# Fitting a nanobody to a RelE/StbE toxin

How does a binder cover oily side chains while also satisfying the charges beside them? That is the problem on this face of a bacterial RelE/StbE family mRNA interferase toxin, where helices and a strand bring aromatic, aliphatic and charged residues together. All structures and binding effects here are computed predictions, with no experimental measurements behind them.

Target: MYKIEYHKQVFKDLDKIPNDIVEKIAKVIKELLDNPFPWRHKKLSGKLNTYRVRVGEYRIIYIISQQENKIRIMRVRHRKDIYRHMDF

Starting nanobody: QVQLVESGGGLVQAGGSLRLSCAASGRTKPFYLMAWFRQAPGKEREFVAAVLVLGTTDYADSVKGRFTISRDNAKNTVFLQMNSLKPEDTAVYYCAASDIPYVARNEDEYEYWGQGTQVTVSS

Backbone model:
Amino acid sequence: MYKIEYHKQVFKDLDKIPNDIVEKIAKVIKELLDNPFPWRHKKLSGKLNTYRVRVGEYRIIYIISQQENKIRIMRVRHRKDIYRHMDF
Amino acid sequence: QVQLVESGGGLVQAGGSLRLSCAASGRTKPFYLMAWFRQAPGKEREFVAAVLVLGTTDYADSVKGRFTISRDNAKNTVFLQMNSLKPEDTAVYYCAASDIPYVARNEDEYEYWGQGTQVTVSS
Repeated sequence: MYKIEYHKQVFKDLDKIPNDIVEKIAKVIKELLDNPFPWRHKKLSGKLNTYRVRVGEYRIIYIISQQENKIRIMRVRHRKDIYRHMDF
Repeated sequence: QVQLVESGGGLVQAGGSLRLSCAASGRTKPFYLMAWFRQAPGKEREFVAAVLVLGTTDYADSVKGRFTISRDNAKNTVFLQMNSLKPEDTAVYYCAASDIPYVARNEDEYEYWGQGTQVTVSS
């Protein structure tokens, strides 16, 4: 069973996101524990083991470490901003 | 001004259940971390449970499997479902909130506190 970790930037990302969307993001993250590759996921090119999953207009960017049995939530970004701030 | 207000405390027999609620007012943004602490007479305040804004939980060993923490970010509210209550659970229960994630058990890192609600478990 995977464990969830959050990069500290995620909490700052949430400051700009409406509360009802934050609730939907929480639900999707819980579902990643059961299936880290939901049908709407996508692997991000140019980054090792890095994926995104959609929640409305937002994307959850996460890294999977099978060796550590961890899912690291790295960013939560609006779809128009996903490629502008990819420093992680 | 941010205020946390607990409700749902009371007297219950051992083996019974209670559900505590804590509503935050004075801001609309969810806290990164919300938690319950408790203090029995003559004892130090102790950590009970915490929940991150995105749903990850932490529990003290003494309540694990019996208590469930949850939150509603839209209403800025945290809950504690307490099942299989024991006389040892008798305490004033405090709601706390912080914008410092991952320091769930350290009461010094919680910026906002409620006034507490009494839970009494009789044998």

Numbering runs sequentially along each chain, without an antibody scheme. Each round mutates the nanobody, usually in its binding loops (CDRs), and compares the variant with the parent sequence, the best design so far.

## Round 1

Problem: What does Leu52→Arg + Thr56→Val do in CDR2?

Solution: The variant ranks far lower, with no reliable pose. In the parent sequence, Leu52 rests against target Tyr6 and Phe11, and Thr56 hydrogen-bonds to that tyrosine. Adding charge beside the rings or removing the hydroxyl could each be responsible.

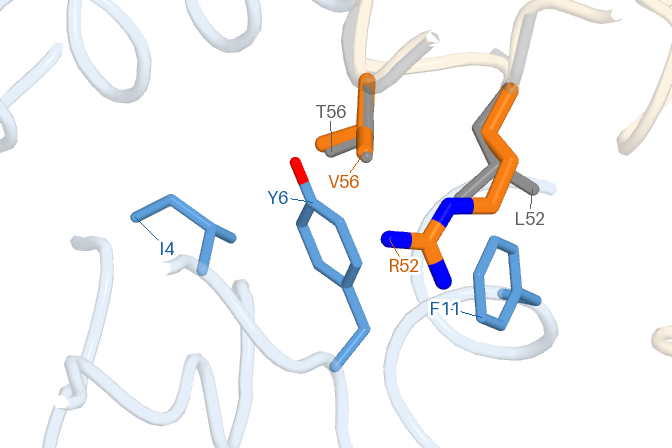
Leu52→Arg + Thr56→Val overlaid on the parent pose near target Tyr6 and Phe11, with old side chains gray, new ones orange and target residues blue. Each close-up shows one of several predicted models, with close polar atoms joined by dashes; the description keeps to bonds found in a majority of the models.

## Round 2

Problem: How does Tyr32→Phe + Tyr102→Phe, in CDR1 and CDR3, fare?

Solution: It is predicted to bind much worse, and its placement becomes uncertain. Tyr32 hydrogen-bonds to target Asp15 and the Phe11 backbone, and Tyr102 to the target's Tyr6 backbone. Phenylalanine keeps each ring but lacks the hydroxyl, suggesting that at least one hydroxyl matters.

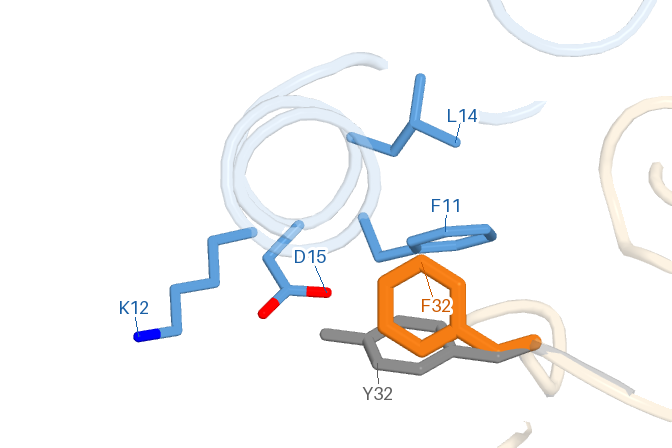
Tyr32→Phe overlaid on the parent pose near target Phe11 and Asp15.

## Round 3

Problem: What follows from Leu52→Ile + Val53→Leu in CDR2?

Solution: The design is far less likely to bind, by the model, and has no dependable pose. Leu52 covers target Tyr6 and Phe11, while Val53 meets target Phe11 and Leu14. Both replacements remain hydrophobic, so shape is the likely issue.

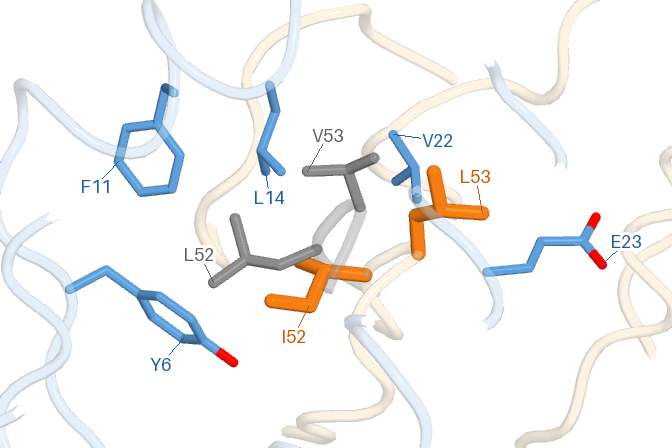
Leu52→Ile + Val53→Leu near target Tyr6, Phe11 and Leu14.

## Round 4

Problem: What is the effect of Lys29→Arg + Tyr32→Trp in CDR1?

Solution: The ranking falls steeply, and no clear binding mode emerges. Lys29 forms a salt bridge with target Asp15, which also hydrogen-bonds to Tyr32. Arginine keeps the charge, whereas tryptophan adds bulk and drops the hydroxyl, but the effects cannot be separated.

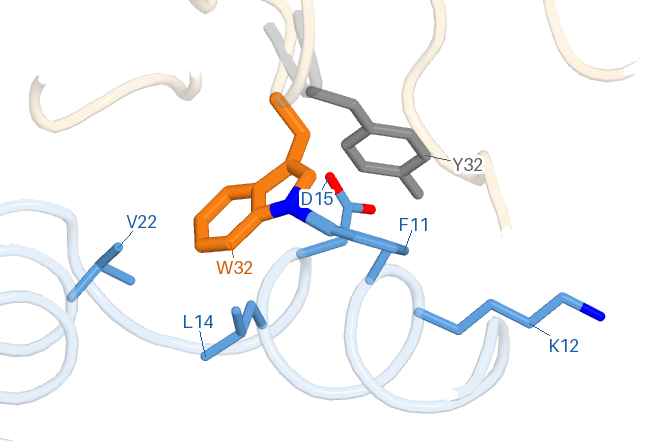
Tyr32→Trp near target Phe11 and Asp15.

## Round 5

Problem: Where does Val53→Trp + Tyr102→Thr, in CDR2 and CDR3, rank?

Solution: Far lower, without a trustworthy pose. Tryptophan may crowd target Phe11 and Leu14, where valine fits. Threonine is probably too short to reproduce Tyr102's packing on target Tyr6 and Phe11 or its hydrogen bond.

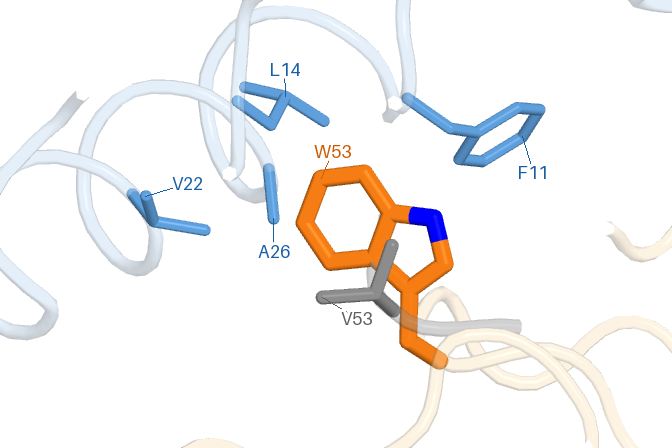
Val53→Trp near target Phe11 and Leu14.

## Round 6

Problem: What comes of Ile100→Leu + Asp108→Asn in CDR3?

Solution: This variant ranks higher and becomes the parent sequence. Neither position touches the target consistently, before or after, so contacts do not explain the gain. Altered loop shape or the removal of a negative charge might contribute.

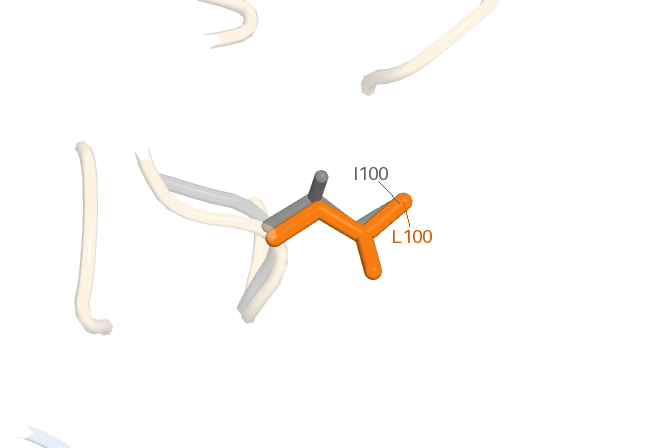
Ile100→Leu, with no target residue close enough to draw.

## Round 7

Problem: How does the design respond to Tyr32→Arg in CDR1?

Solution: It is predicted to bind far worse, with no settled orientation. Tyr32 both packs against and hydrogen-bonds to target Phe11 and Asp15. Arginine could in principle pair with the aspartate, but its flexible chain presumably cannot replace a rigid ring with a polar tip.

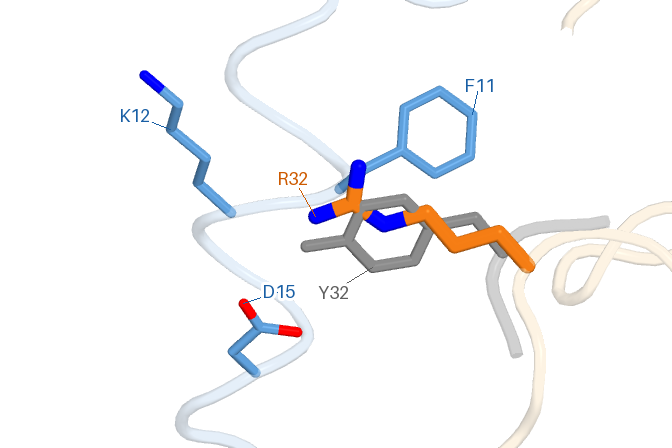
Tyr32→Arg near target Phe11, Lys12 and Asp15.

## Round 8

Problem: What happens with Leu54→Trp in CDR2?

Solution: The variant ranks much lower and cannot be placed with confidence. Leu54 nestles among target Tyr6, Leu14, Ile25, Ala26 and Ile29, and makes a backbone hydrogen bond with that tyrosine. This hydrophobic pocket is probably too tight for tryptophan.

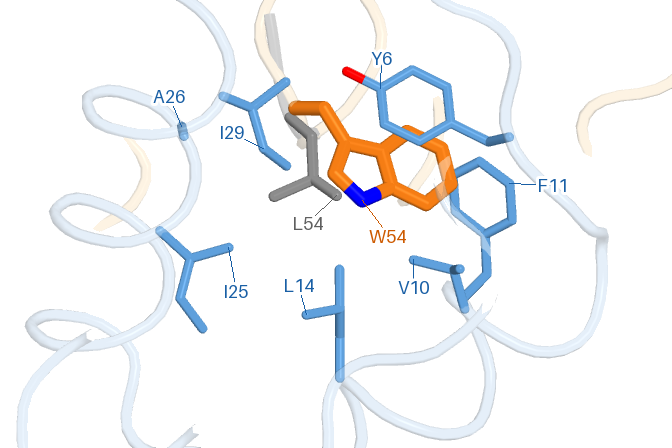
Leu54→Trp overlaid on the parent pose among target Tyr6, Leu14, Ile25, Ala26 and Ile29.

## Round 9

Problem: What does Tyr32→Phe do on its own?

Solution: Binding becomes far less likely, by the model, and the pose is uncertain. Only the hydroxyl is removed, which points to Tyr32's hydrogen bonds with target Asp15 and the Phe11 backbone as important. This mutation could account for round 2, though that does not clear Tyr102→Phe.

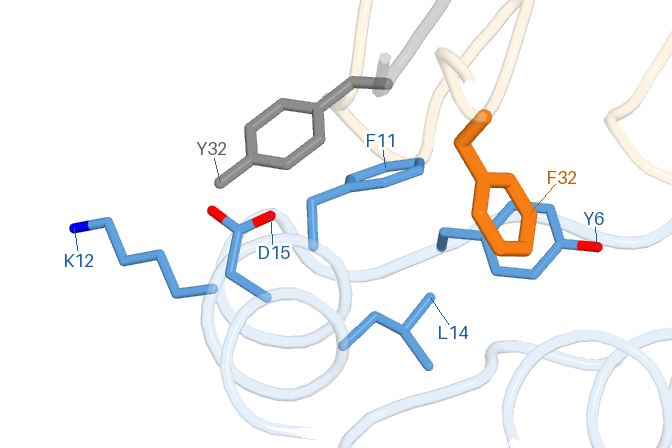
Tyr32→Phe near target Phe11, Leu14 and Asp15.

## Round 10

Problem: How does Thr56→Val + Tyr102→Leu, in CDR2 and CDR3, compare?

Solution: It ranks far lower, with no convincing pose. Thr56 hydrogen-bonds to target Tyr6, and Tyr102 to that residue's backbone. Neither new side chain can form such a bond, and leucine also gives up aromatic packing. Either loss may matter.

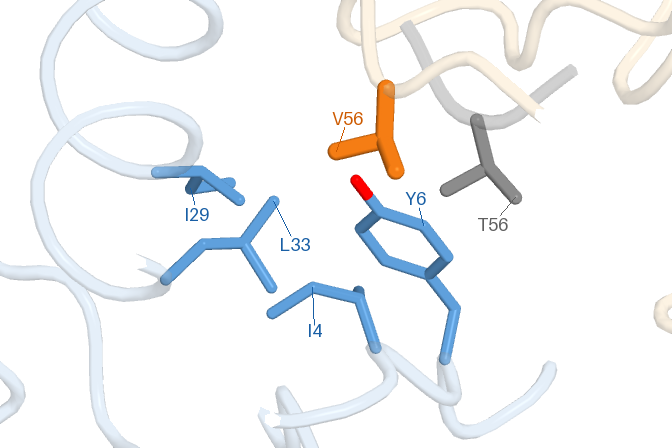
Thr56→Val near target Ile4, Tyr6 and Ile29.

## Round 11

Problem: What results from Val53→Ala + Pro101→Val, in CDR2 and CDR3?

Solution: Predicted binding is much worse, and the placement is unreliable. Both original residues lean on target Phe11, with Val53 also reaching target Leu14. Alanine may leave a gap, while replacing proline may change the loop's shape.

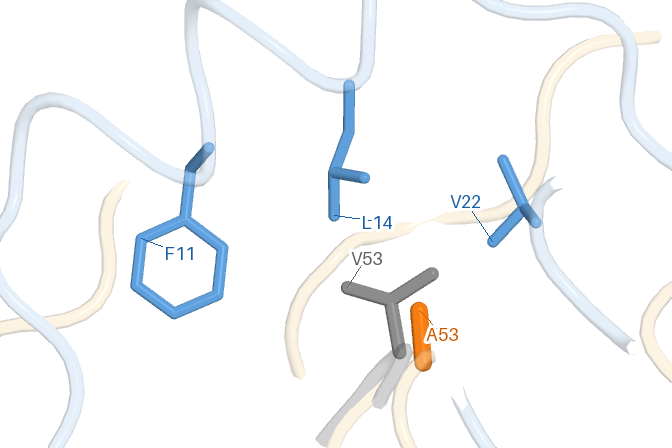
Val53→Ala near target Phe11, Leu14 and Val22.

## Round 12

Problem: How do CDR1 and CDR2 take Tyr32→Thr + Leu54→Gln?

Solution: The design drops far down the ranking and lacks a well-defined pose. Threonine has a hydroxyl but probably cannot reach target Asp15 as tyrosine does. Glutamine brings a polar amide to leucine's oily pocket. Either could be enough.

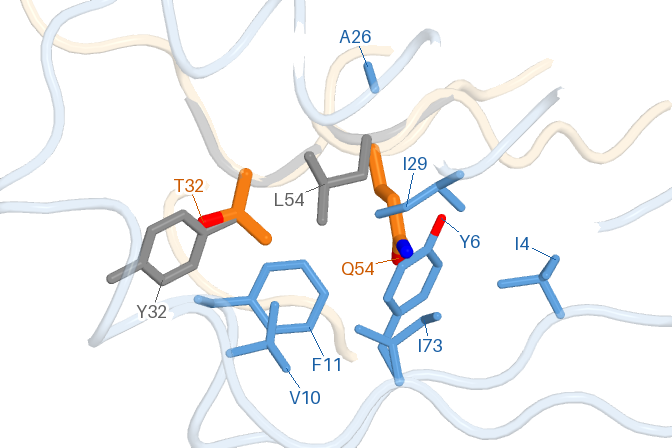
Tyr32→Thr + Leu54→Gln overlaid on the parent pose near target Tyr6, Phe11 and Ile29.

## Round 13

Problem: What is the outcome of Val103→Ile in CDR3?

Solution: It is predicted to bind better and is carried forward. Neither valine nor isoleucine makes lasting contact with the target, but nearby Pro101 now packs against target Lys8. The extra carbon may act indirectly, by adjusting how the loop sits.

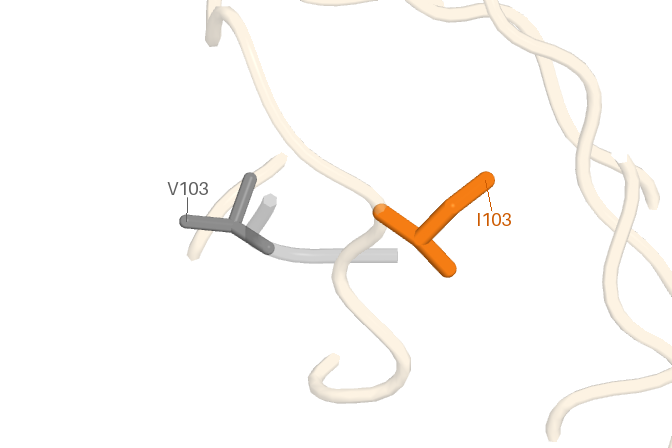
Val103→Ile, with the earlier binder overlaid on the variant's pose and no target residue close enough to draw.

## Round 14

Problem: Where does Tyr32→Leu leave the design?

Solution: It ranks far lower, with no credible pose. Leucine is hydrophobic enough to lie against target Phe11, but its side chain cannot hydrogen-bond to that backbone or to target Asp15. Taken together, the substitutions here suggest a need for both tyrosine's ring and its hydroxyl.

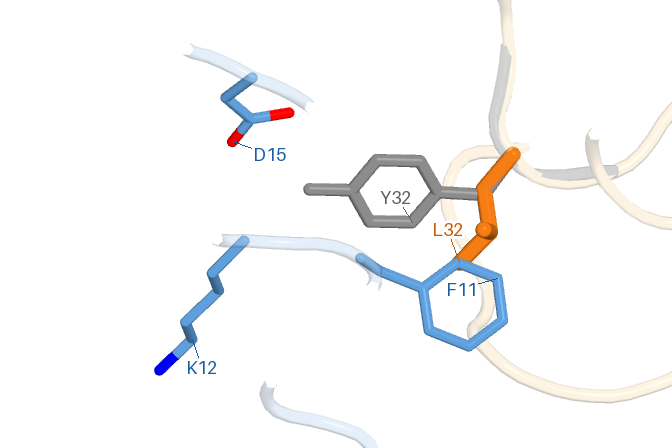
Tyr32→Leu overlaid on the parent pose near target Phe11 and Asp15.

## Round 15

Problem: What does Pro101→Thr + Ala104→Ser do in CDR3?

Solution: The variant is more likely to bind, by the model, and becomes the parent sequence. Thr101 keeps proline's contact with target Phe11 but not with target Lys8, and Leu52 loses touch with Phe11. Position 104 has no steady target contact either way. These contacts do not explain the gain, and neither mutation can be credited alone.

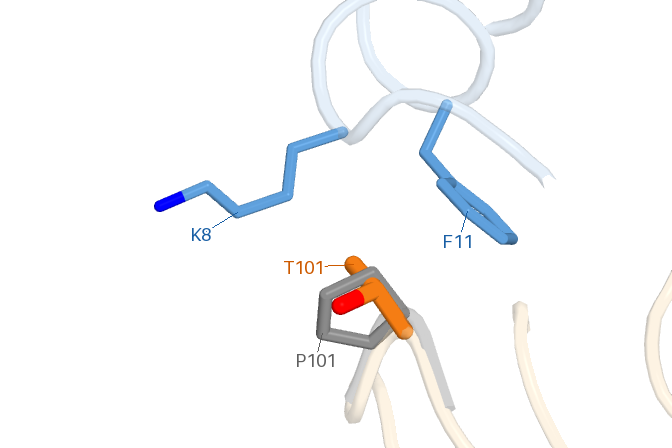
Pro101→Thr near target Lys8 and Phe11.

## Round 16

Problem: How does Val53→Met in CDR2 fare?

Solution: It is predicted to bind much worse, so valine stays. Methionine still touches target Leu14 but trades target Phe11 for Val22, while Thr101 picks up target Lys8. Compact packing against Phe11 seems to matter more than these new contacts.

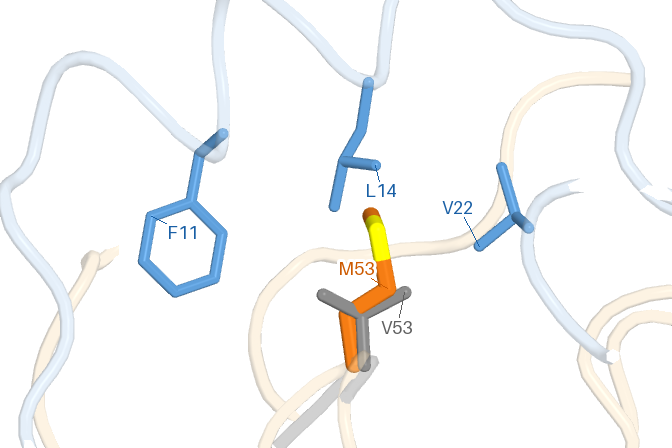
Val53→Met near target Phe11, Leu14 and Val22.

## What this target wants

The best design comes from round 15 and carries Ile100→Leu + Pro101→Thr + Val103→Ile + Ala104→Ser + Asp108→Asn. It ranks far higher than the start, with a confidently predicted interface.

Final nanobody: QVQLVESGGGLVQAGGSLRLSCAASGRTKPFYLMAWFRQAPGKEREFVAAVLVLGTTDYADSVKGRFTISRDNAKNTVFLQMNSLKPEDTAVYYCAASDLTYISRNENEYEYWGQGTQVTVSS

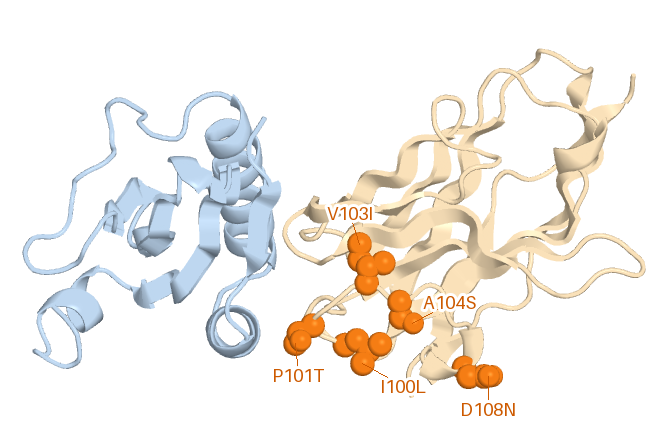
The final complex, with the target pale blue, the binder pale orange and side chains that differ from the start as orange spheres.

The predictions favor keeping the CDR1 and CDR2 contacts intact. Position 32 calls for tyrosine, whose ring and hydroxyl suit target Phe11 and Asp15. Position 54 suits leucine in the hydrophobic pocket, and position 53 suits compact valine against target Phe11 and Leu14.

Leu52 and Thr56 meet target Tyr6, and Lys29 pairs with target Asp15. They are worth keeping, although they were changed only in pairs. The same caution applies to Tyr102, which is not among the final design's steady contacts. Thr28 and Pro30 at target Asn19, and framework Asn73 at target Glu23, add untested contacts at the rim.

The predicted gains all come from CDR3, mostly through modest changes at positions without steady target contact. What the predictions disfavor is removing Tyr32's hydroxyl, enlarging Leu54 or Val53, and assuming that one hydrophobic side chain can stand in for another.